User: The target is a bacterial DUF2442 domain-containing protein, with this sequence: MPSLQNRVPEPKDVSFDEDSFWVHLSDGRTIGVPLAWFPRLLDASPAQREDFFLSPSGIHWDAVDEDISVEGLLMGFADRVRRPADAA

The starting design is a 73-residue minibinder: SPASEGNPLIGTMEIRDPNGEPLLKIDVYEEKDDPDRVTLDITLNGEELPPITMAKEEARREAAMFLREVLLQ

Backbone model:
Amino acid sequence: MPSLQNRVPEPKDVSFDEDSFWVHLSDGRTIGVPLAWFPRLLDASPAQREDFFLSPSGIHWDAVDEDISVEGLLMGFADRVRRPADAA
Amino acid sequence: SPASEGNPLIGTMEIRDPNGEPLLKIDVYEEKDDPDRVTLDITLNGEELPPITMAKEEARREAAMFLREVLLQ
């Protein structure tokens, strides 16, 4: 089965508001994503949030060790965020 | 609605078209009496769907399914 990467638009820009980040896509559409689902970005300073770079694979914040892809958002598993059972 | 009354909004997922008009909006409410559950309030192409209550883990998969349907069409 072909990869979703060939079927999804690429990120062109990212911006933040208080509760979300917004990914501007190569086809002109925009995705809003809750910060609460990405604790490393939620806890990051404004300067850390702005310190990202884009690649064909996604959006990268090296300072907070976070990598997010559009394909991953569509699969619901791209980012291994803290699991509820991890404290056990 | 009764399902969302008193339940805090903990996030919103959205897809906007190139003109900035919402194609999909998913408001995620944490259940006040069970923080492992959320209620999804989904608007698709301007139509509100019935609210869906489920486990937080399950909600991310459900939201992803809506994202795929809208984005890949």
């Amino acid at each position: 089965m072909p990869s979703l990467q060939n079927r999804v638009p690429e990120p062109k820009d990212v911006s933040f508001d208080e509760d979300s980040f917004w990914v501007h896509l190569s086809d002109g559409r925009t995705i809003g994503v809750p910060l609460a689902w990405f604790p490393r970005l939620l806890d990051a300073s404004p300067a850390q949030r702005e310190d990202f770079f884009l690649s064909p694979s996604g959006i990268h914040w090296d300072a907070v060790d976070e990598d997010i892809s559009v394909e991953g958002l569509l699969m619901g598993f791209a980012d291994r965020v803290r699991r509820p059972a991890d404290a056990a | 609605s009764p399902a969302s009354e008193g339940n805090p909004l903990i996030g919103t997922m959205e897809i906007r078209d190139p003109n900035g008009e919402p194609l999909l909006k998913i408001d995620v409410y944490e259940e006040k009496d069970d923080p492992d559950r959320v209620t999804l309030d989904i608007t698709l192409n301007g139509e509100e769907l019935p609210p869906i209550t489920m486990a937080k883990e399950e909600a991310r998969r459900e939201a992803a399914m809506f994202l795929r349907e809208v984005l890949l069409q």

Where do they meet?

Expert: All structures and binding outcomes here are computed from models, not measured. The binder's first strand pairs with a target strand through backbone hydrogen bonds to Thr30 and Gly32, with side chains against the target's Trp22, Pro34 and Trp37. The binder's helix lies against the target's Leu74 and reaches Arg29. Each trial is compared with the working design, the best so far.

User: The first trial is glutamate 57 to tyrosine, in the binder's helix. Glu57 has no stable contact with the target. What does this swap do to predicted binding?

Expert: Nothing notable; predicted binding holds steady. Tyrosine finds no lasting partner either, so the position probably lies outside the interface. The starting sequence remains the working design.

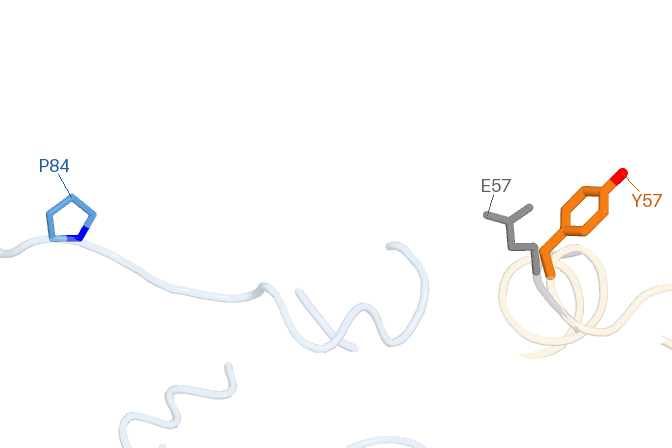
Glutamate 57 to tyrosine near the target's Pro84, with the old side chain gray, the new one orange and target residues blue. Only one of the repeated predictions is pictured each time, with dashes for its possible hydrogen bonds; the text follows the consensus of the predictions, so the two can differ.

User: Does methionine 13 to glycine reduce the binder's affinity? Met13, on the first strand, rests against the target's Pro34 and Trp37.

Expert: Yes, predicted affinity decreases. Glycine only grazes the target's Gly32, Val33 and Pro34, and the contact with Trp37 goes. Removing the side chain probably leaves that hydrophobic patch poorly covered.

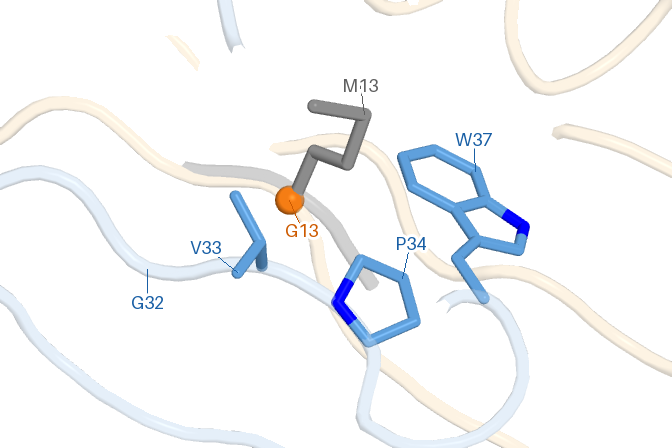
Methionine 13 to glycine, with the target's Gly32, Val33, Pro34 and Trp37.

User: The binder's Leu71, in the helix, nestles among the target's Pro9, Leu25, Arg29 and Leu74, and its backbone hydrogen-bonds to Arg29. Would leucine 71 to aspartate be a gain or a loss?

Expert: A large predicted loss. Aspartate forms a salt bridge with Arg29, but the binder shifts, and its helix loses contacts with the target's Trp37 and Leu74. An ion pair apparently cannot replace a hydrophobic side chain in this mostly nonpolar pocket.

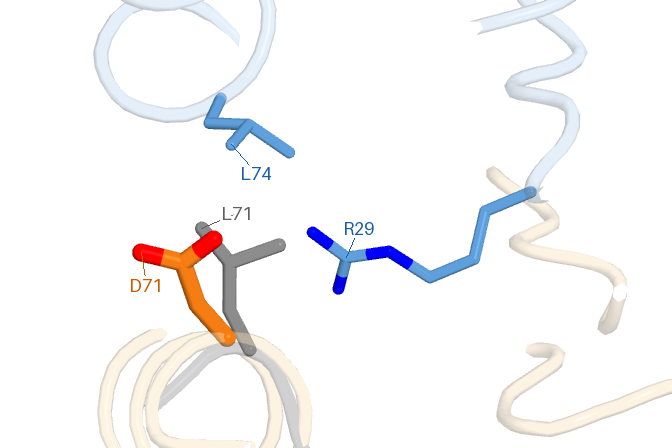
Leucine 71 to aspartate, with the target's Arg29 and Leu74 and the earlier binder overlaid on the variant's pose.

User: Leu23, on the binder's second strand, just brushes the target's Arg29. If the working design acquires leucine 23 to asparagine, which way would binding move?

Expert: Probably nowhere; the prediction stays flat. Asparagine makes no stable target contact, which suggests the leucine's light touch contributes little. The working design keeps Leu23.

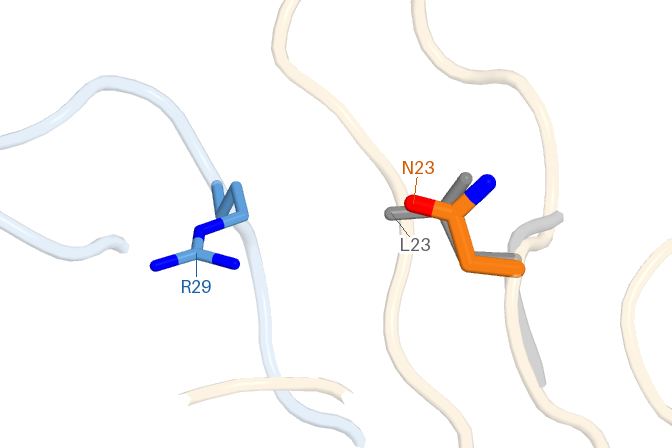
Leucine 23 to asparagine, with the target's Arg29.

User: Back to the binder's Leu71, in its pocket beside the target's Arg29 and Leu74. Should the leucine 71 to proline variant bind worse than the working design?

Expert: Yes, it is predicted to bind far worse. Proline has no lasting target contact, the binder moves, and its Ala64, Leu67 and Arg68 lose their hold on the target's Leu74. Proline lacks a backbone amide hydrogen, so it may distort the end of the helix as well as vacating the pocket.

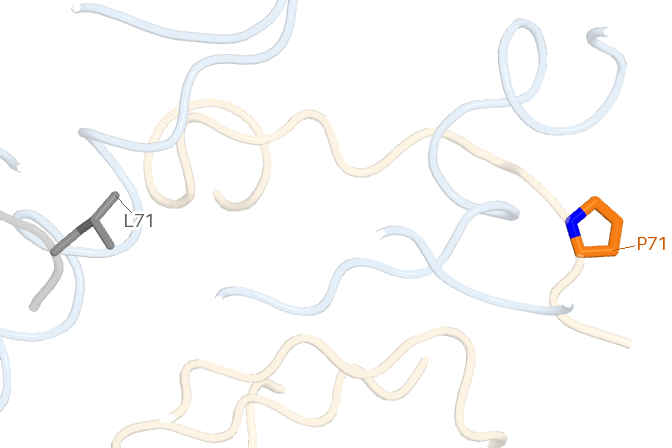
Leucine 71 to proline, with the earlier binder overlaid on the variant's pose and no target residue near enough to draw.

User: The binder's Thr12, on the first strand, skims the target's Ser20, Gly32, Val33 and Pro34. Does threonine 12 to methionine weaken or strengthen the grip?

Expert: It weakens the modelled grip. Methionine skims the same residues, so the contacts don't explain the result. Threonine branches at its beta carbon, a shape that suits strands, and losing that might matter.

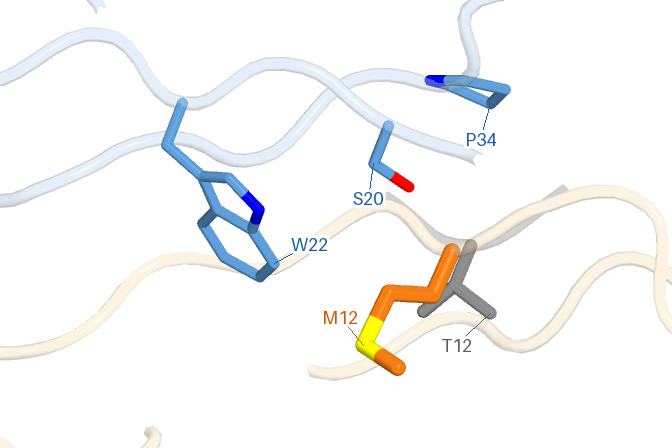
Threonine 12 to methionine, with the target's Ser20, Trp22 and Pro34.

User: What does leucine 71 to alanine do? The binder's leucine still touches the target's Pro9, Leu25, Arg29 and Leu74.

Expert: It weakens predicted binding, though less than aspartate or proline. Alanine keeps the backbone hydrogen bond to Arg29 and touches Leu74, but no longer reaches Pro9 or Leu25. The binder's Ala64 and Arg68 also let go of Leu74. A methyl group is probably too small to anchor the helix.

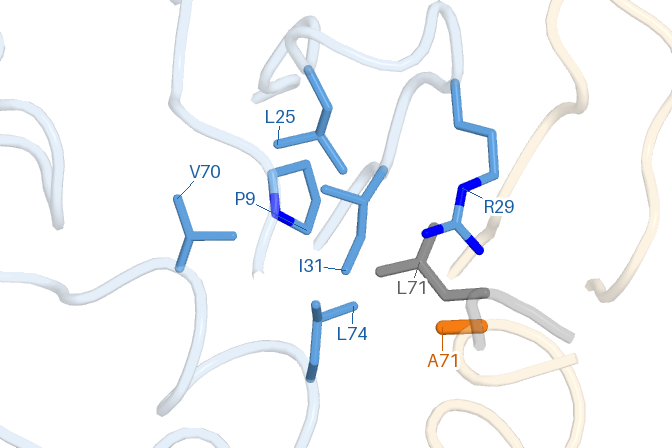
Leucine 71 to alanine, with the target's Pro9, Leu25, Arg29, Ile31, Val70 and Leu74.

User: Gly11, on the binder's first strand, makes only glancing contact with the target's Pro34. Does glycine 11 to alanine reduce affinity?

Expert: No, predicted affinity increases. The added methyl sits against both Pro34 and Trp37 of the target, probably covering hydrophobic surface that glycine leaves open. Alanine may also make the strand less flexible. Ala11 joins the working design.

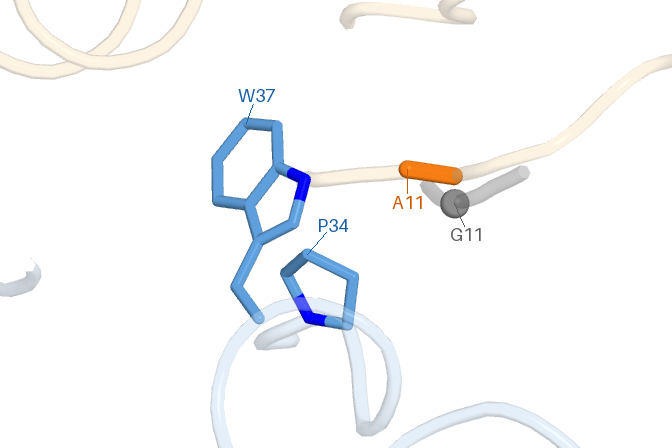
Glycine 11 to alanine, with the target's Pro34 and Trp37.

User: On the same strand, the binder's Arg16 leans on the target's Trp22 and pairs with Thr30 backbone to backbone. Would arginine 16 to leucine be a gain or a loss?

Expert: Neither, by the prediction. Leucine preserves both interactions and adds side-chain contact with Thr30. The arginine's charge seems dispensable, but with no clear gain, Arg16 stays.

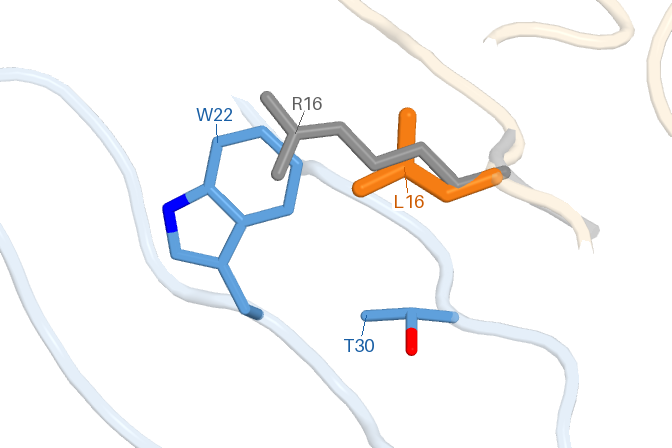
Arginine 16 to leucine, with the target's Trp22 and Thr30.

User: Suppose the working design acquires methionine 13 to valine, where the methionine lies against the target's Pro34 and Trp37. Which direction would binding move?

Expert: Upward, the models suggest. Valine keeps both contacts and also meets the target's Phe77. In the binder's helix, Ala63 and Ala64 now touch Phe77 too, and Arg60 hydrogen-bonds to the backbone of the target's Trp37. The compact, strand-friendly valine probably covers the patch while leaving room for Phe77 between strand and helix. The working design now carries Ala11 and Val13.

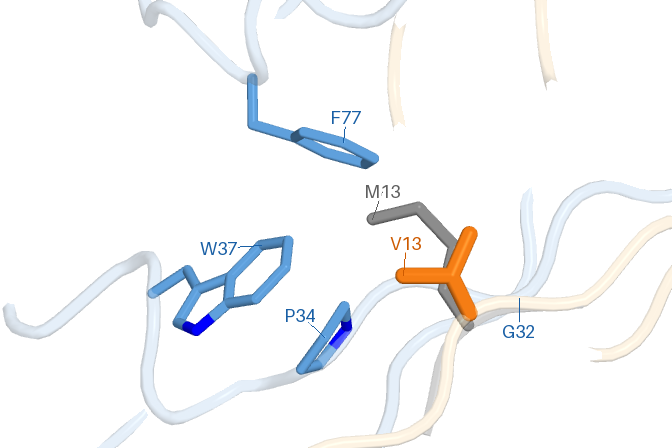
Methionine 13 to valine, with the target's Gly32, Pro34, Trp37 and Phe77.

User: In this design the binder's Leu67, in the helix, contacts the target's Ile31, Leu73, Leu74 and Phe77. Should leucine 67 to isoleucine bind worse?

Expert: Yes, it is expected to bind worse than the working design. Isoleucine retains only Leu74, and the binder's Val13, Ala63 and Ala64 all lose Phe77. The two side chains are the same size, so shape is the likely cause: branching nearer the backbone seems to fit this cluster poorly.

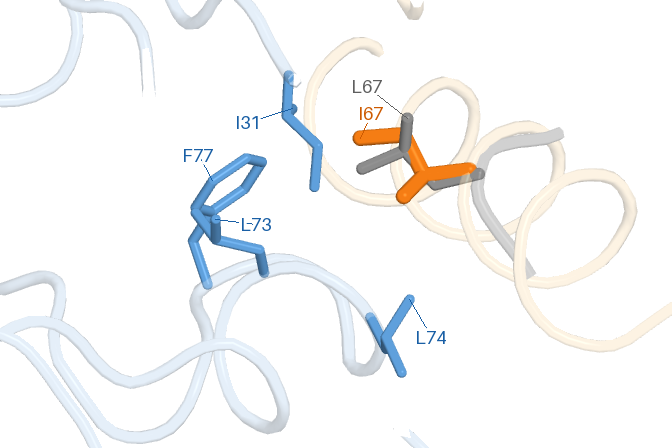
Leucine 67 to isoleucine, with the target's Ile31, Leu73, Leu74 and Phe77.

User: The binder's Val13 touches the target's Pro34, Trp37 and Phe77. Does valine 13 to alanine weaken or strengthen the grip?

Expert: It weakens the predicted grip. Alanine only brushes the target's Gly32, Pro34 and Trp37. The binder's Ala11 loses Trp37, and its Ala63 and Ala64 lose Phe77. Taken with glycine and methionine, this suggests the position needs some hydrophobic bulk, preferably held close to the backbone.

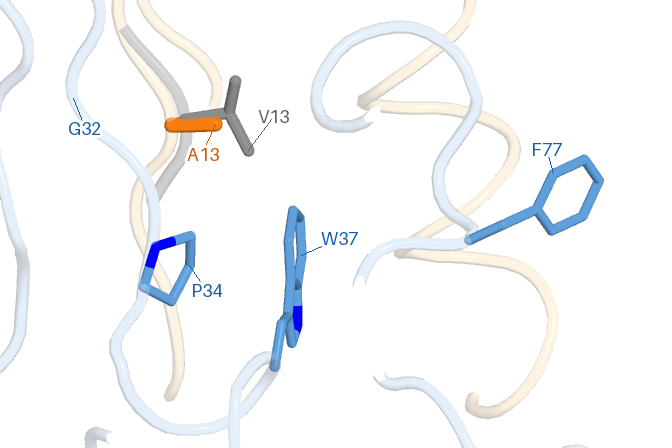
Valine 13 to alanine, with the target's Gly32, Pro34, Trp37 and Phe77.

User: Ala64, in the binder's helix, sits against the target's Leu74 and Phe77. What does alanine 64 to serine do?

Expert: Computed binding is essentially unchanged. Serine keeps those contacts and hydrogen-bonds to the backbone of the target's Leu74 and Gly76. The new bonds may only repay the cost of taking a hydroxyl out of water. Ala64 stays.

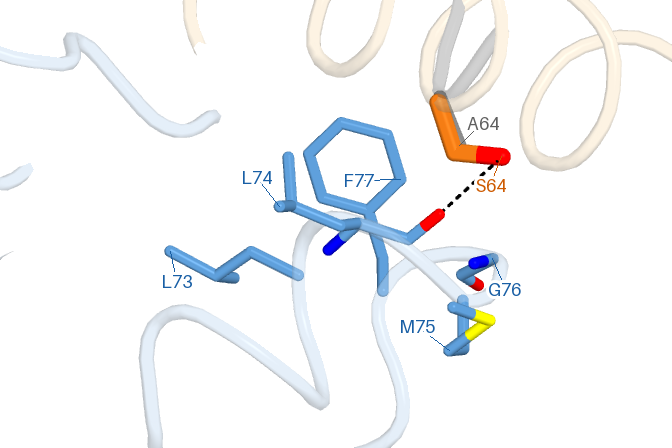
Alanine 64 to serine, with the target's Leu73, Leu74, Met75, Gly76 and Phe77.

User: The binder's Leu71 now lies against the target's Arg29, Ile31 and Leu74, still with its backbone bond to Arg29. Does leucine 71 to phenylalanine reduce affinity?

Expert: Yes, modelled affinity falls. The ring keeps those contacts and also reaches the target's Pro9, Leu25 and Val70. However, the binder's own Val70 loses its backbone hydrogen bond to Arg29, and its Leu67 loses the target's Leu73. The ring may be too bulky, touching more of the pocket while unsettling its neighbours.

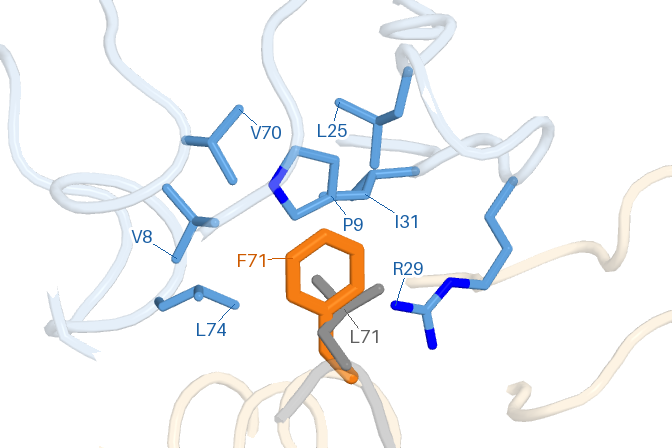
Leucine 71 to phenylalanine, with the target's Val8, Pro9, Leu25, Arg29, Ile31, Val70 and Leu74.

User: The binder's Glu14 rests on the target's Trp22 and pairs with the backbone of Gly32. Would glutamate 14 to serine be a gain or a loss?

Expert: Neither is predicted. Serine maintains both interactions, so the backbone pairing probably matters more than the side chain's length or charge. The working design keeps Glu14.

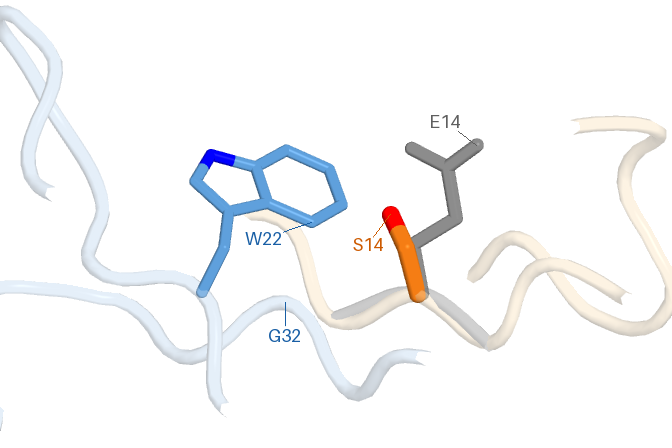
Glutamate 14 to serine, with the target's Trp22 and Gly32.

User: And if the working design acquires leucine 71 to isoleucine, replacing the side chain that touches the target's Arg29, Ile31 and Leu74, which way would binding move?

Expert: Most likely nowhere; predicted binding stays level. Isoleucine touches the target's Pro9, Ile31 and Leu74 and keeps the backbone bond to Arg29. Unlike position 67, this spot seems to accept either branching pattern in a hydrophobic side chain of this size. Leu71 stays.

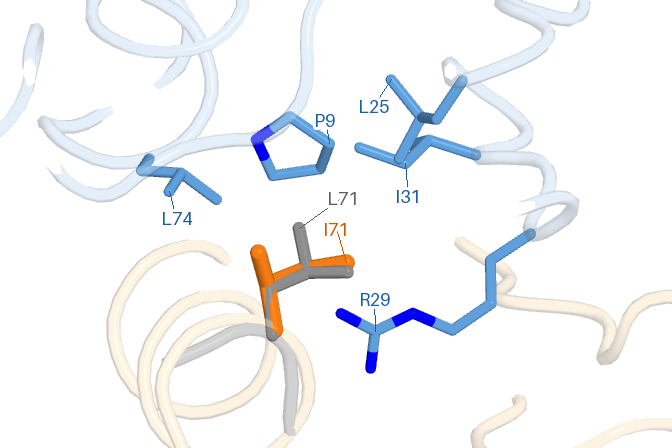
Leucine 71 to isoleucine, with the target's Pro9, Leu25, Arg29, Ile31 and Leu74.

User: Which design is best overall?

Expert: The one carrying glycine 11 to alanine and methionine 13 to valine. It is predicted to bind far better than the start, and its interface is modelled with confidence.

Its sequence is: SPASEGNPLIATVEIRDPNGEPLLKIDVYEEKDDPDRVTLDITLNGEELPPITMAKEEARREAAMFLREVLLQ

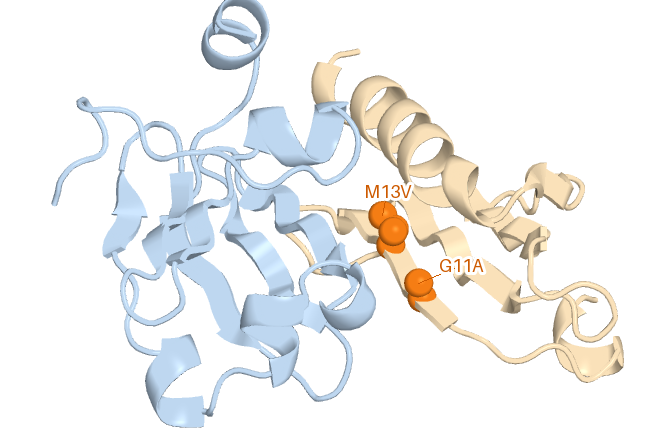
The final complex, with the target pale blue, the binder pale orange and the side chains that differ from the start as orange spheres.

User: So what does this target want from a binder?

Expert: The predictions favor closely fitted hydrophobic side chains beside a paired strand. On that strand, the binder's Ala11 and Val13 cover the target's Pro34 and Trp37, with Val13 also meeting Phe77. Positions 14 and 16 supply backbone hydrogen bonds and tolerate the side-chain changes tried, while position 12 prefers threonine to methionine.

In the binder's helix, the predictions favor leucine at 67, against the target's Ile31, Leu73, Leu74 and Phe77, and leucine or isoleucine at 71, beside Arg29, Ile31 and Leu74. Position 64 accepts alanine or serine, and the swaps at 23 and 57 make little difference.

They argue against glycine at 11, glycine or alanine at 13, and isoleucine at 67. At 71, alanine appears too small and phenylalanine too large, and aspartate and proline are the swaps most to avoid.